A glutamate on one of the target's helices stands out at this site: three side chains of the starting binder meet it, two through salt bridges. The target is a DUF6894 domain-containing protein from Alphaproteobacteria, and the binder is a 120-residue nanobody.

Target sequence: MPYYSFDLVVGEEFKNQGGIILEDIEVASDRADQLACELSQVKPELQQRGCAVRVTDRDQNEVYRTPLDPVPAWQR

Starting binder: QVQLQESGGGLVQPGGSLRLSCAASGSIFRIKLMGWYRQTPGNQRELVATIFSGGYTDYADSLKGRFTISRENAENTVYLQMNSLKPEDTAIYYCKYRAIDYNRGIYDYWGQGTQVTVSS

Computed backbone of the complex, before any changes:
């Protein structure tokens, strides 16, 4: 199963959030969306600053990126 | 309610080309990826190609080099350029959008399918 790494993107900086083996990139993209939502809620100072979560594969290719803003209502 | 509209299918000779397109109507909060799948009778749908909102693309290994996925961000439209078509490419082609629905979370939308037939 593929390895994916997750970074918090702040301006031009990448802050590693860890990595995990997941079934596929669709699952990794879902994880990234959930992480972005959690970070926006836990760290409100990151809101409205253009922050994002990015996903890289084992070859360090960026395969997905999702912004912290706006936060979807489905997370209750 | 989101509905997907596919177009561009039809009958084509071996070696020919087709360009499929798929557009979404309705309100989508955030599209994560768009893609194409195909299905022959008695088989599961198989991945053809996907493109993520950031531009990353993924293709089925057997189709690499003959098919190209692309998108128009302003129109939320995905395309599949199909070149050097072979009889084994005959199938129903479905578009899929994986999106974040504002109230339902992550959700997959599927088109109704468009027939591609490669025959003399």
């Amino acid at each position: 199963m593929p390895y994916y790494s997750f970074d918090l993107v702040v301006g031009e900086e990448f802050k590693n959030q860890g990595g995990i083996i997941l079934e596929d990139i669709e699952v990794a993209s879902d994880r990234a969306d959930q992480l972005a939502c959690e970070l926006s809620q836990v760290k409100p100072e990151l809101q409205q600053r253009g922050c994002a979560v990015r996903v890289t594969d084992r070859d360090q290719n960026e395969v997905y990126r999702t912004p912290l803003d706006p936060v979807p209502a489905w997370q209750r | 309610q989101v509905q997907l509209q596919e177009s561009g299918g039809g009958l084509v000779q071996p070696g020919g080309s087709l360009r499929l397109s798929c557009a979404a109507s309705g309100s989508i909060f955030r599209i994560k990826l768009m893609g194409w799948y195909r299905q022959t009778p008695g088989n599961q749908r198989e991945l053809v190609a996907t493109i993520f909102s950031g531009g990353y693309t993924d293709y089925a290994d057997s189709l690499k080099g003959r098919f190209t996925i692309s998108r128009e961000n302003a129109e939320n439209t995905v395309y599949l350029q199909m070149n050097s078509l072979k009889p084994e490419d005959t199938a129903i082609y479905y578009c899929k959008y994986r999106a974040i629905d504002y109230n339902r979370g992550i959700y997959d939308y599927w088109g109704q399918g468009t027939q591609v037939t490669v025959s003399s």

All structures and binding effects here are computed, not measured. Numbering runs sequentially along each chain, without an antibody scheme.

That glutamate is target Glu26, met by binder Leu33, Lys96 and Arg98. All three binding loops, CDR1 to CDR3, touch the target. Each candidate makes substitutions in the incumbent, the best binder so far.

## Candidate 1

Claim: the candidate with p.Thr50Arg and p.Tyr102Trp is predicted to bind about as well as the starting design. True or false?

Result: False; it is predicted to bind better and becomes the incumbent. In CDR2, Thr50 has no stable contact, whereas positively charged Arg50 forms salt bridges with target Asp24 and Glu26. In CDR3, the larger Trp102 keeps tyrosine's packing and backbone hydrogen bonds and also reaches target Val71. Either substitution could account for the gain.

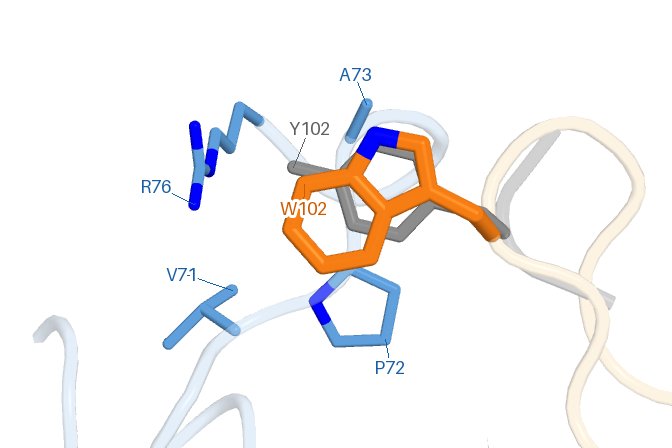
The p.Tyr102Trp substitution, with the old side chain gray, the new one orange, and target Val71, Pro72, Ala73 and Arg76 blue. Here and below, any dashes link polar atoms that lie close in one sampled model; some don't hold up in repeat predictions, and the text doesn't count them.

## Candidate 2

Should p.Gly105Ala be considered a predicted gain-of-binding substitution?

Result: No, it loses predicted binding, and the incumbent stays. Gly105 in CDR3 grazes target Trp74, while alanine has no lasting contact. The binder shifts: its Arg30 trades packing against target Pro67 for a hydrogen bond to Thr66, and its Lys32 and Ile106 each lose a contact. The added methyl group may alter the loop's shape.

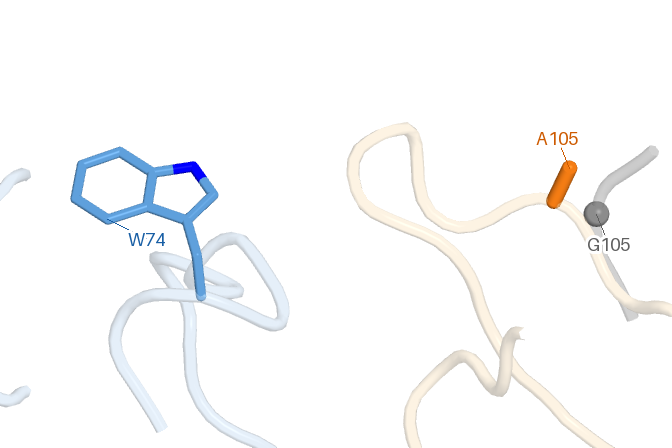
The p.Gly105Ala substitution beside target Trp74.

## Candidate 3

Suppose you are considering ordering p.Asn103Ser. Is it expected to bind better or worse than the incumbent?

Result: Neither; predicted binding is about the same, and it is not adopted. Asn103 in CDR3 only brushes target Ala73 and Trp74, and serine still brushes Trp74. Exchanging small polar residues at the rim probably changes little.

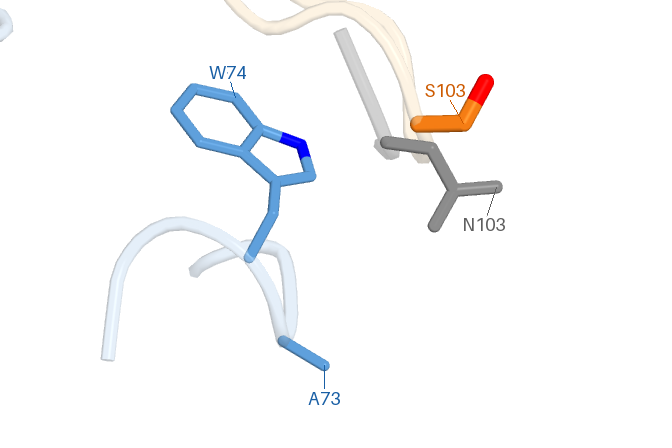
The p.Asn103Ser substitution with target Ala73 and Trp74.

## Candidate 4

Is it correct to say that p.Leu33Arg with p.Asn103Lys outperforms the incumbent in predicted binding?

Result: No; it is predicted to underperform badly and is discarded. Leu33 in CDR1 rests against target Glu26, while binder Asn103 is peripheral. Extra positive charge might seem suited to an acidic surface, but the candidate cannot be placed reliably, so no new contacts explain the loss.

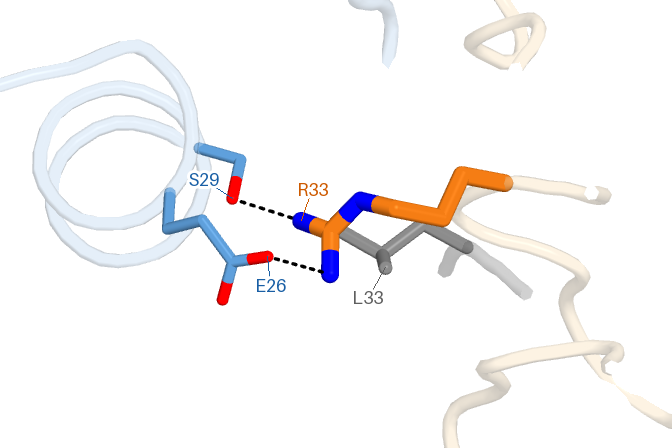
The p.Leu33Arg substitution with target Glu26 and Ser29.

## Candidate 5

True or false: would p.Arg30Val beat the incumbent in modelled binding?

Result: False; modelled binding falls far short, and the incumbent stands. Arg30 in CDR1 lies against target Pro67, and with valine no dependable binding arrangement emerges. A short, branched side chain may lack the reach or charge needed here.

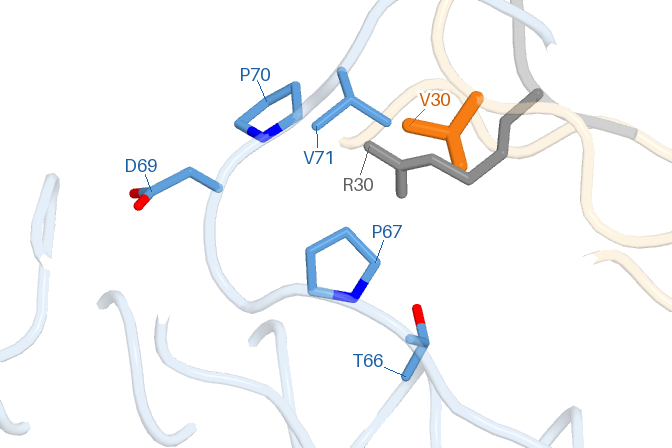
The p.Arg30Val substitution near target Thr66, Pro67, Asp69 and Pro70.

## Candidate 6

Could you say whether p.Arg30Leu with p.Ile100Thr is predicted to bind more tightly or more loosely than the incumbent?

Result: Much more loosely, by prediction, so neither is kept. The pair removes the arginine beside target Pro67 and puts a smaller, polar residue where CDR3's Ile100 meets target Asp33. The new complex is too uncertain to read. Losing Arg30 again is a plausible cause, though threonine may contribute.

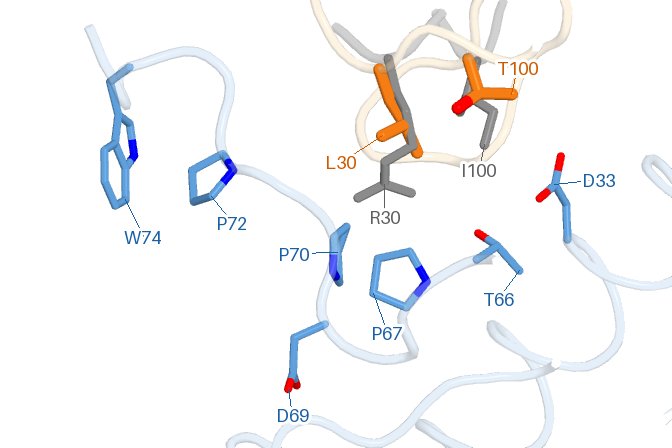
The p.Arg30Leu and p.Ile100Thr substitutions with target Asp33, Pro67, Pro72 and Trp74.

## Candidate 7

Claim: p.Phe52Tyr and the incumbent have about equal predicted binding. True or false?

Result: False; the candidate is predicted to bind far worse and is dropped. Phe52 in CDR2 makes a hydrophobic contact with target Ile25. Tyrosine adds only a hydroxyl, yet leaves the binder without a trustworthy placement. There may be no room for a longer side chain.

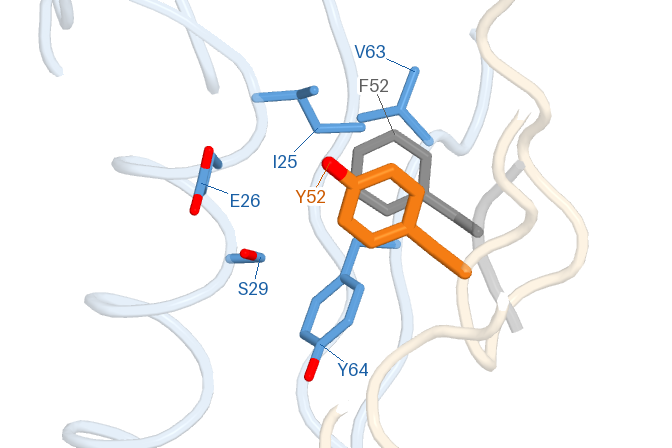
The p.Phe52Tyr substitution among target Ile25, Ser29, Val63 and Tyr64.

## Candidate 8

Does p.Arg50His with p.Asp101Leu count as a gain in computed binding?

Result: No, computed binding drops sharply, and the incumbent remains. Binder Arg50 pairs with target Asp24 and Glu26, and the backbone of Asp101 in CDR3 hydrogen-bonds to target Trp74. The candidate's contacts cannot be established. Histidine, shorter and mostly neutral, probably replaces arginine poorly, but leucine could also disturb CDR3.

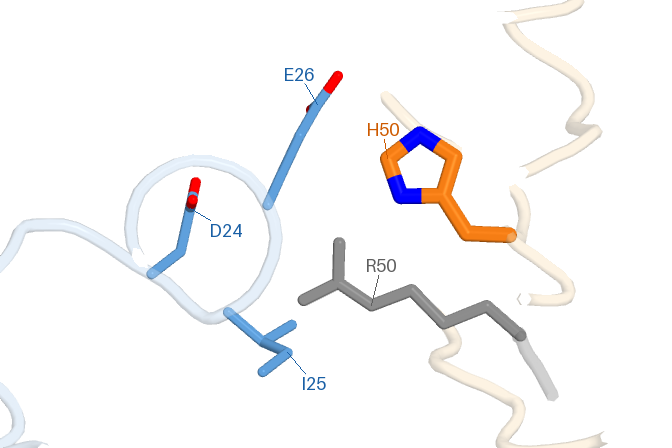
The p.Arg50His substitution with target Asp24, Ile25 and Glu26.

## Candidate 9

Before ordering p.Arg50Asn with p.Gly105Thr, should you expect better or worse binding than the incumbent's?

Result: Far worse, as modelled, and both are set aside. Neutral Asn50 loses both salt bridges and merely skims target Glu26. Binder Thr105 gives up glycine's faint contact with target Trp74. Lost charge pairing is a likely cause, although threonine may also constrain CDR3.

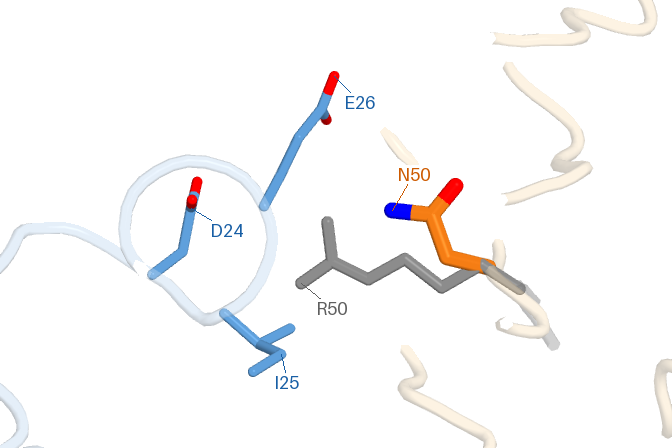
The p.Arg50Asn substitution with target Asp24, Ile25 and Glu26.

## Candidate 10

Is it fair to say that p.Gly54Thr, p.Asn103Ser and p.Gly105Ala together outperform the incumbent in predicted binding?

Result: Yes; predicted binding improves, and all three carry forward. Gly54 in CDR2 has no stable contact, whereas threonine, with both a hydroxyl and a methyl group, hydrogen-bonds to the backbone of target Val63 and packs against Val63 and Tyr64. The binder shifts, and its Arg30 gains hydrogen bonds to Tyr64 and Thr66 on the same target strand.

Binder Ser103 and Ala105 hold no steady contacts. Alone, the first is neutral and the second harmful, which points toward Thr54, although no candidate isolates it.

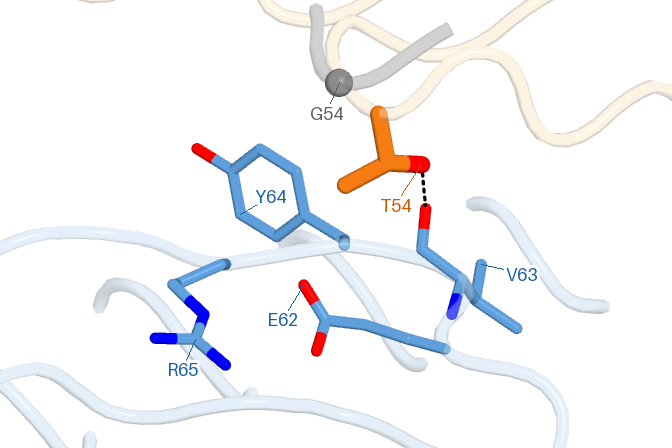
The p.Gly54Thr substitution beside target Glu62, Val63, Tyr64 and Arg65.

## Candidate 11

True or false: would p.Arg50Trp, p.Ser53Ala and p.Arg104Glu together surpass the incumbent in computed binding?

Result: False; computed binding is far poorer, and none is retained. In the incumbent, Arg50 pairs with two target acids and Ser53 lightly touches target Tyr64. Arg104 in CDR3 lies against target Ala36 and Cys37 and hydrogen-bonds to the backbone of Pro67 and Leu68. No credible complex emerges for the candidate. Removing two positive charges and adding a negative one probably suits this acidic site poorly.

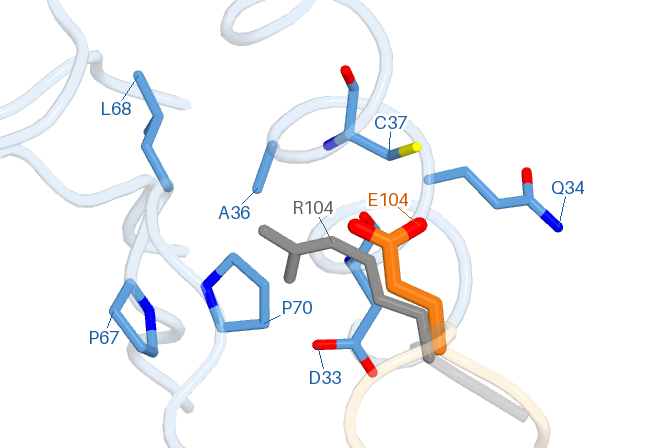
The p.Arg104Glu substitution, overlaid on the earlier design's pose, with target Ala36, Cys37, Pro67 and Leu68.

## Candidate 12

Would you expect p.Phe52Ser to bind more tightly or more loosely than the incumbent?

Result: More tightly, by prediction, and it becomes the incumbent. Phe52 by now touches target Ile25, Ser29, Val63 and Tyr64. Serine exchanges that packing for a hydrogen bond to the backbone of Val63. Binder Leu33 gains packing against target Ile25, while binder Arg50 loses its salt bridge to target Glu26 but keeps the one to Asp24. A small hydrogen-bonding residue may fit against the strand better than either aromatic ring tried here.

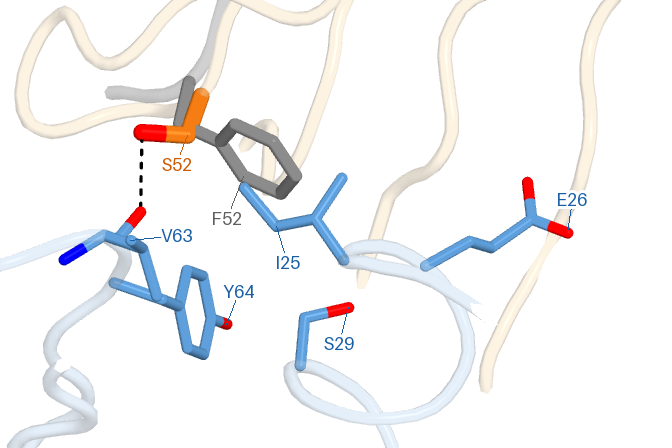
The p.Phe52Ser substitution among target Ile25, Ser29, Val63 and Tyr64.

## Candidate 13

Claim: p.Arg50Thr with p.Thr54Gly leaves predicted binding about level with the incumbent's. True or false?

Result: False; predicted binding is far worse, so the incumbent holds. Thr50 still touches target Ile25 but loses the salt bridge to Asp24. Gly54 loses the hydrogen bonds to the backbone of target Glu62 and Val63 and the packing against Tyr64, and the binder moves. The two reversions matter jointly, but their shares are unknown.

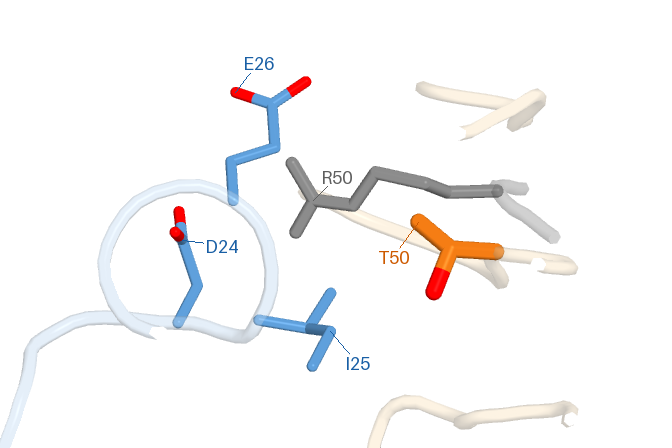
The p.Arg50Thr substitution with target Asp24, Ile25 and Glu26.

## Candidate 14

Should p.Phe29Ile, p.Lys32Tyr and p.Thr54Ser together be classed as a predicted gain of binding?

Result: No, they bring a large predicted loss and are rejected. In CDR1, Phe29 rests on target Pro70 and Val71, while Lys32 hydrogen-bonds to target Ser29 and forms salt bridges with Asp30 and Asp33. The candidate has no reliable placement. Tyrosine cannot replace lysine's charge, which may be the main cost, but the binder also loses the Phe29 ring and Thr54 methyl group.

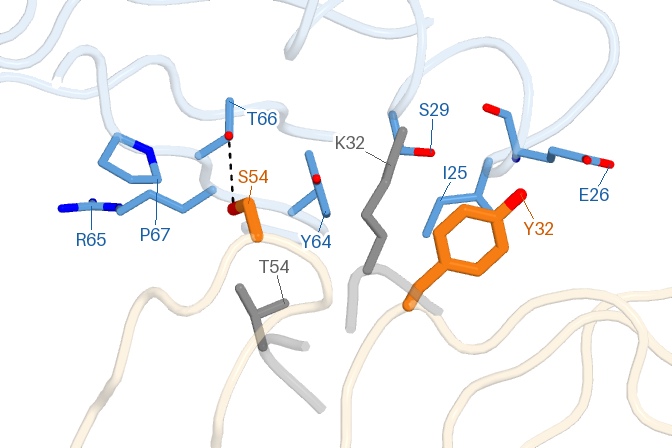
The p.Lys32Tyr and p.Thr54Ser substitutions with target Ile25, Ser29, Tyr64 and Thr66.

## Candidate 15

If you ordered the candidate with p.Arg50Thr, p.Ala99Thr and p.Ile100Leu, would you expect better or worse binding than the incumbent's?

Result: Worse; predicted binding drops, and the incumbent is unchanged. Thr50 loses the salt bridge to target Asp24 and scarcely reaches Ile25. In CDR3, position 99 makes no steady contact either way, and leucine meets target Asp33 as isoleucine does. The contacts point to the missing arginine without proving it responsible.

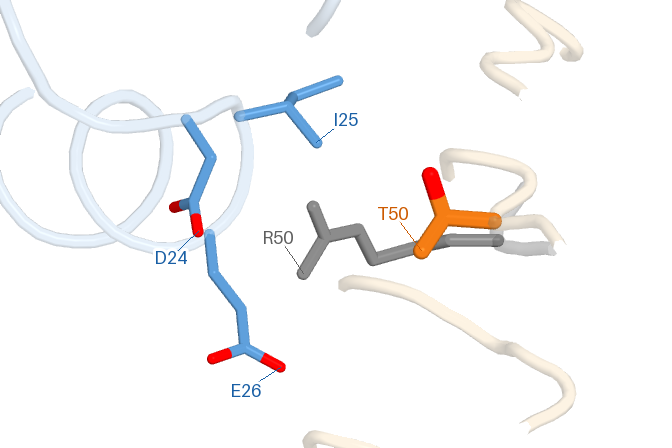
The p.Arg50Thr substitution beside target Asp24, Ile25 and Glu26.

## Candidate 16

Is it correct that p.Ser52Asp with p.Tyr56Phe outperforms the incumbent in modelled binding?

Result: No; modelled binding is far weaker, and neither is adopted. Binder Ser52 hydrogen-bonds to the backbone of target Val63, and Tyr56, also in CDR2, lies against target Ile25, Asn61 and Val63. How the candidate would sit is unresolved. A charged aspartate cannot donate a side-chain hydrogen bond as serine can and may be repelled by target acids, though losing tyrosine's hydroxyl could matter too.

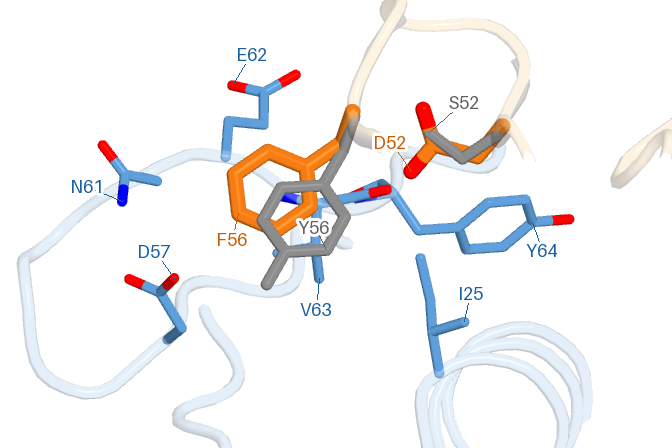
The p.Tyr56Phe and p.Ser52Asp substitutions, overlaid on the earlier design's pose, with target Ile25, Asn61, Glu62 and Val63.

## What the target asks of a binder

Candidate 12 is the best overall and is predicted to bind far better than the start, with a confidently modelled interface. It carries p.Thr50Arg, p.Phe52Ser, p.Gly54Thr, p.Tyr102Trp, p.Asn103Ser and p.Gly105Ala.

Final binder: QVQLQESGGGLVQPGGSLRLSCAASGSIFRIKLMGWYRQTPGNQRELVARISSTGYTDYADSLKGRFTISRENAENTVYLQMNSLKPEDTAIYYCKYRAIDWSRAIYDYWGQGTQVTVSS

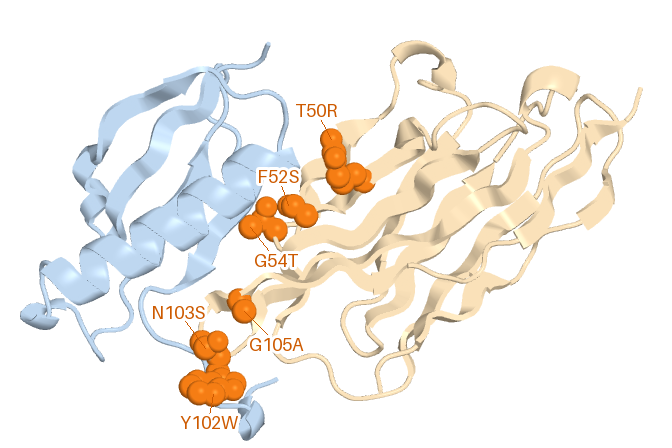
The final complex, with the target pale blue, the binder pale orange and side chains that differ from the start as orange spheres.

The predictions favor long, positive side chains facing the target's acidic helix and the adjoining loop. Binder Arg50 pairs with target Asp24, binder Lys32 with target Asp30 and Asp33, and binder Arg30 with target Asp33. Binder Lys96 and Arg98, never varied here, hold target Glu26.

Along the target strand at Val63 and Tyr64, the predictions favor small hydroxyl-bearing residues, binder Ser52 and Thr54, which hydrogen-bond to its backbone. The binder's Phe29, Leu33, Tyr56, Ile100 and Ile106 supply packing, and its Arg104 reaches the backbone of target Leu68. Binder positions 102, 103 and 105 have no clear contact role in the final complex.

The predictions argue against short hydrophobic residues at binder position 30 and tyrosine at 52. With less certainty, because the substitutions come in groups, they also discourage replacing the binder's Arg50 or Lys32, or placing acids at 52 or 104. Positive charge appears to need careful placement, since adding it at binder positions 33 and 103 together brings a large predicted loss.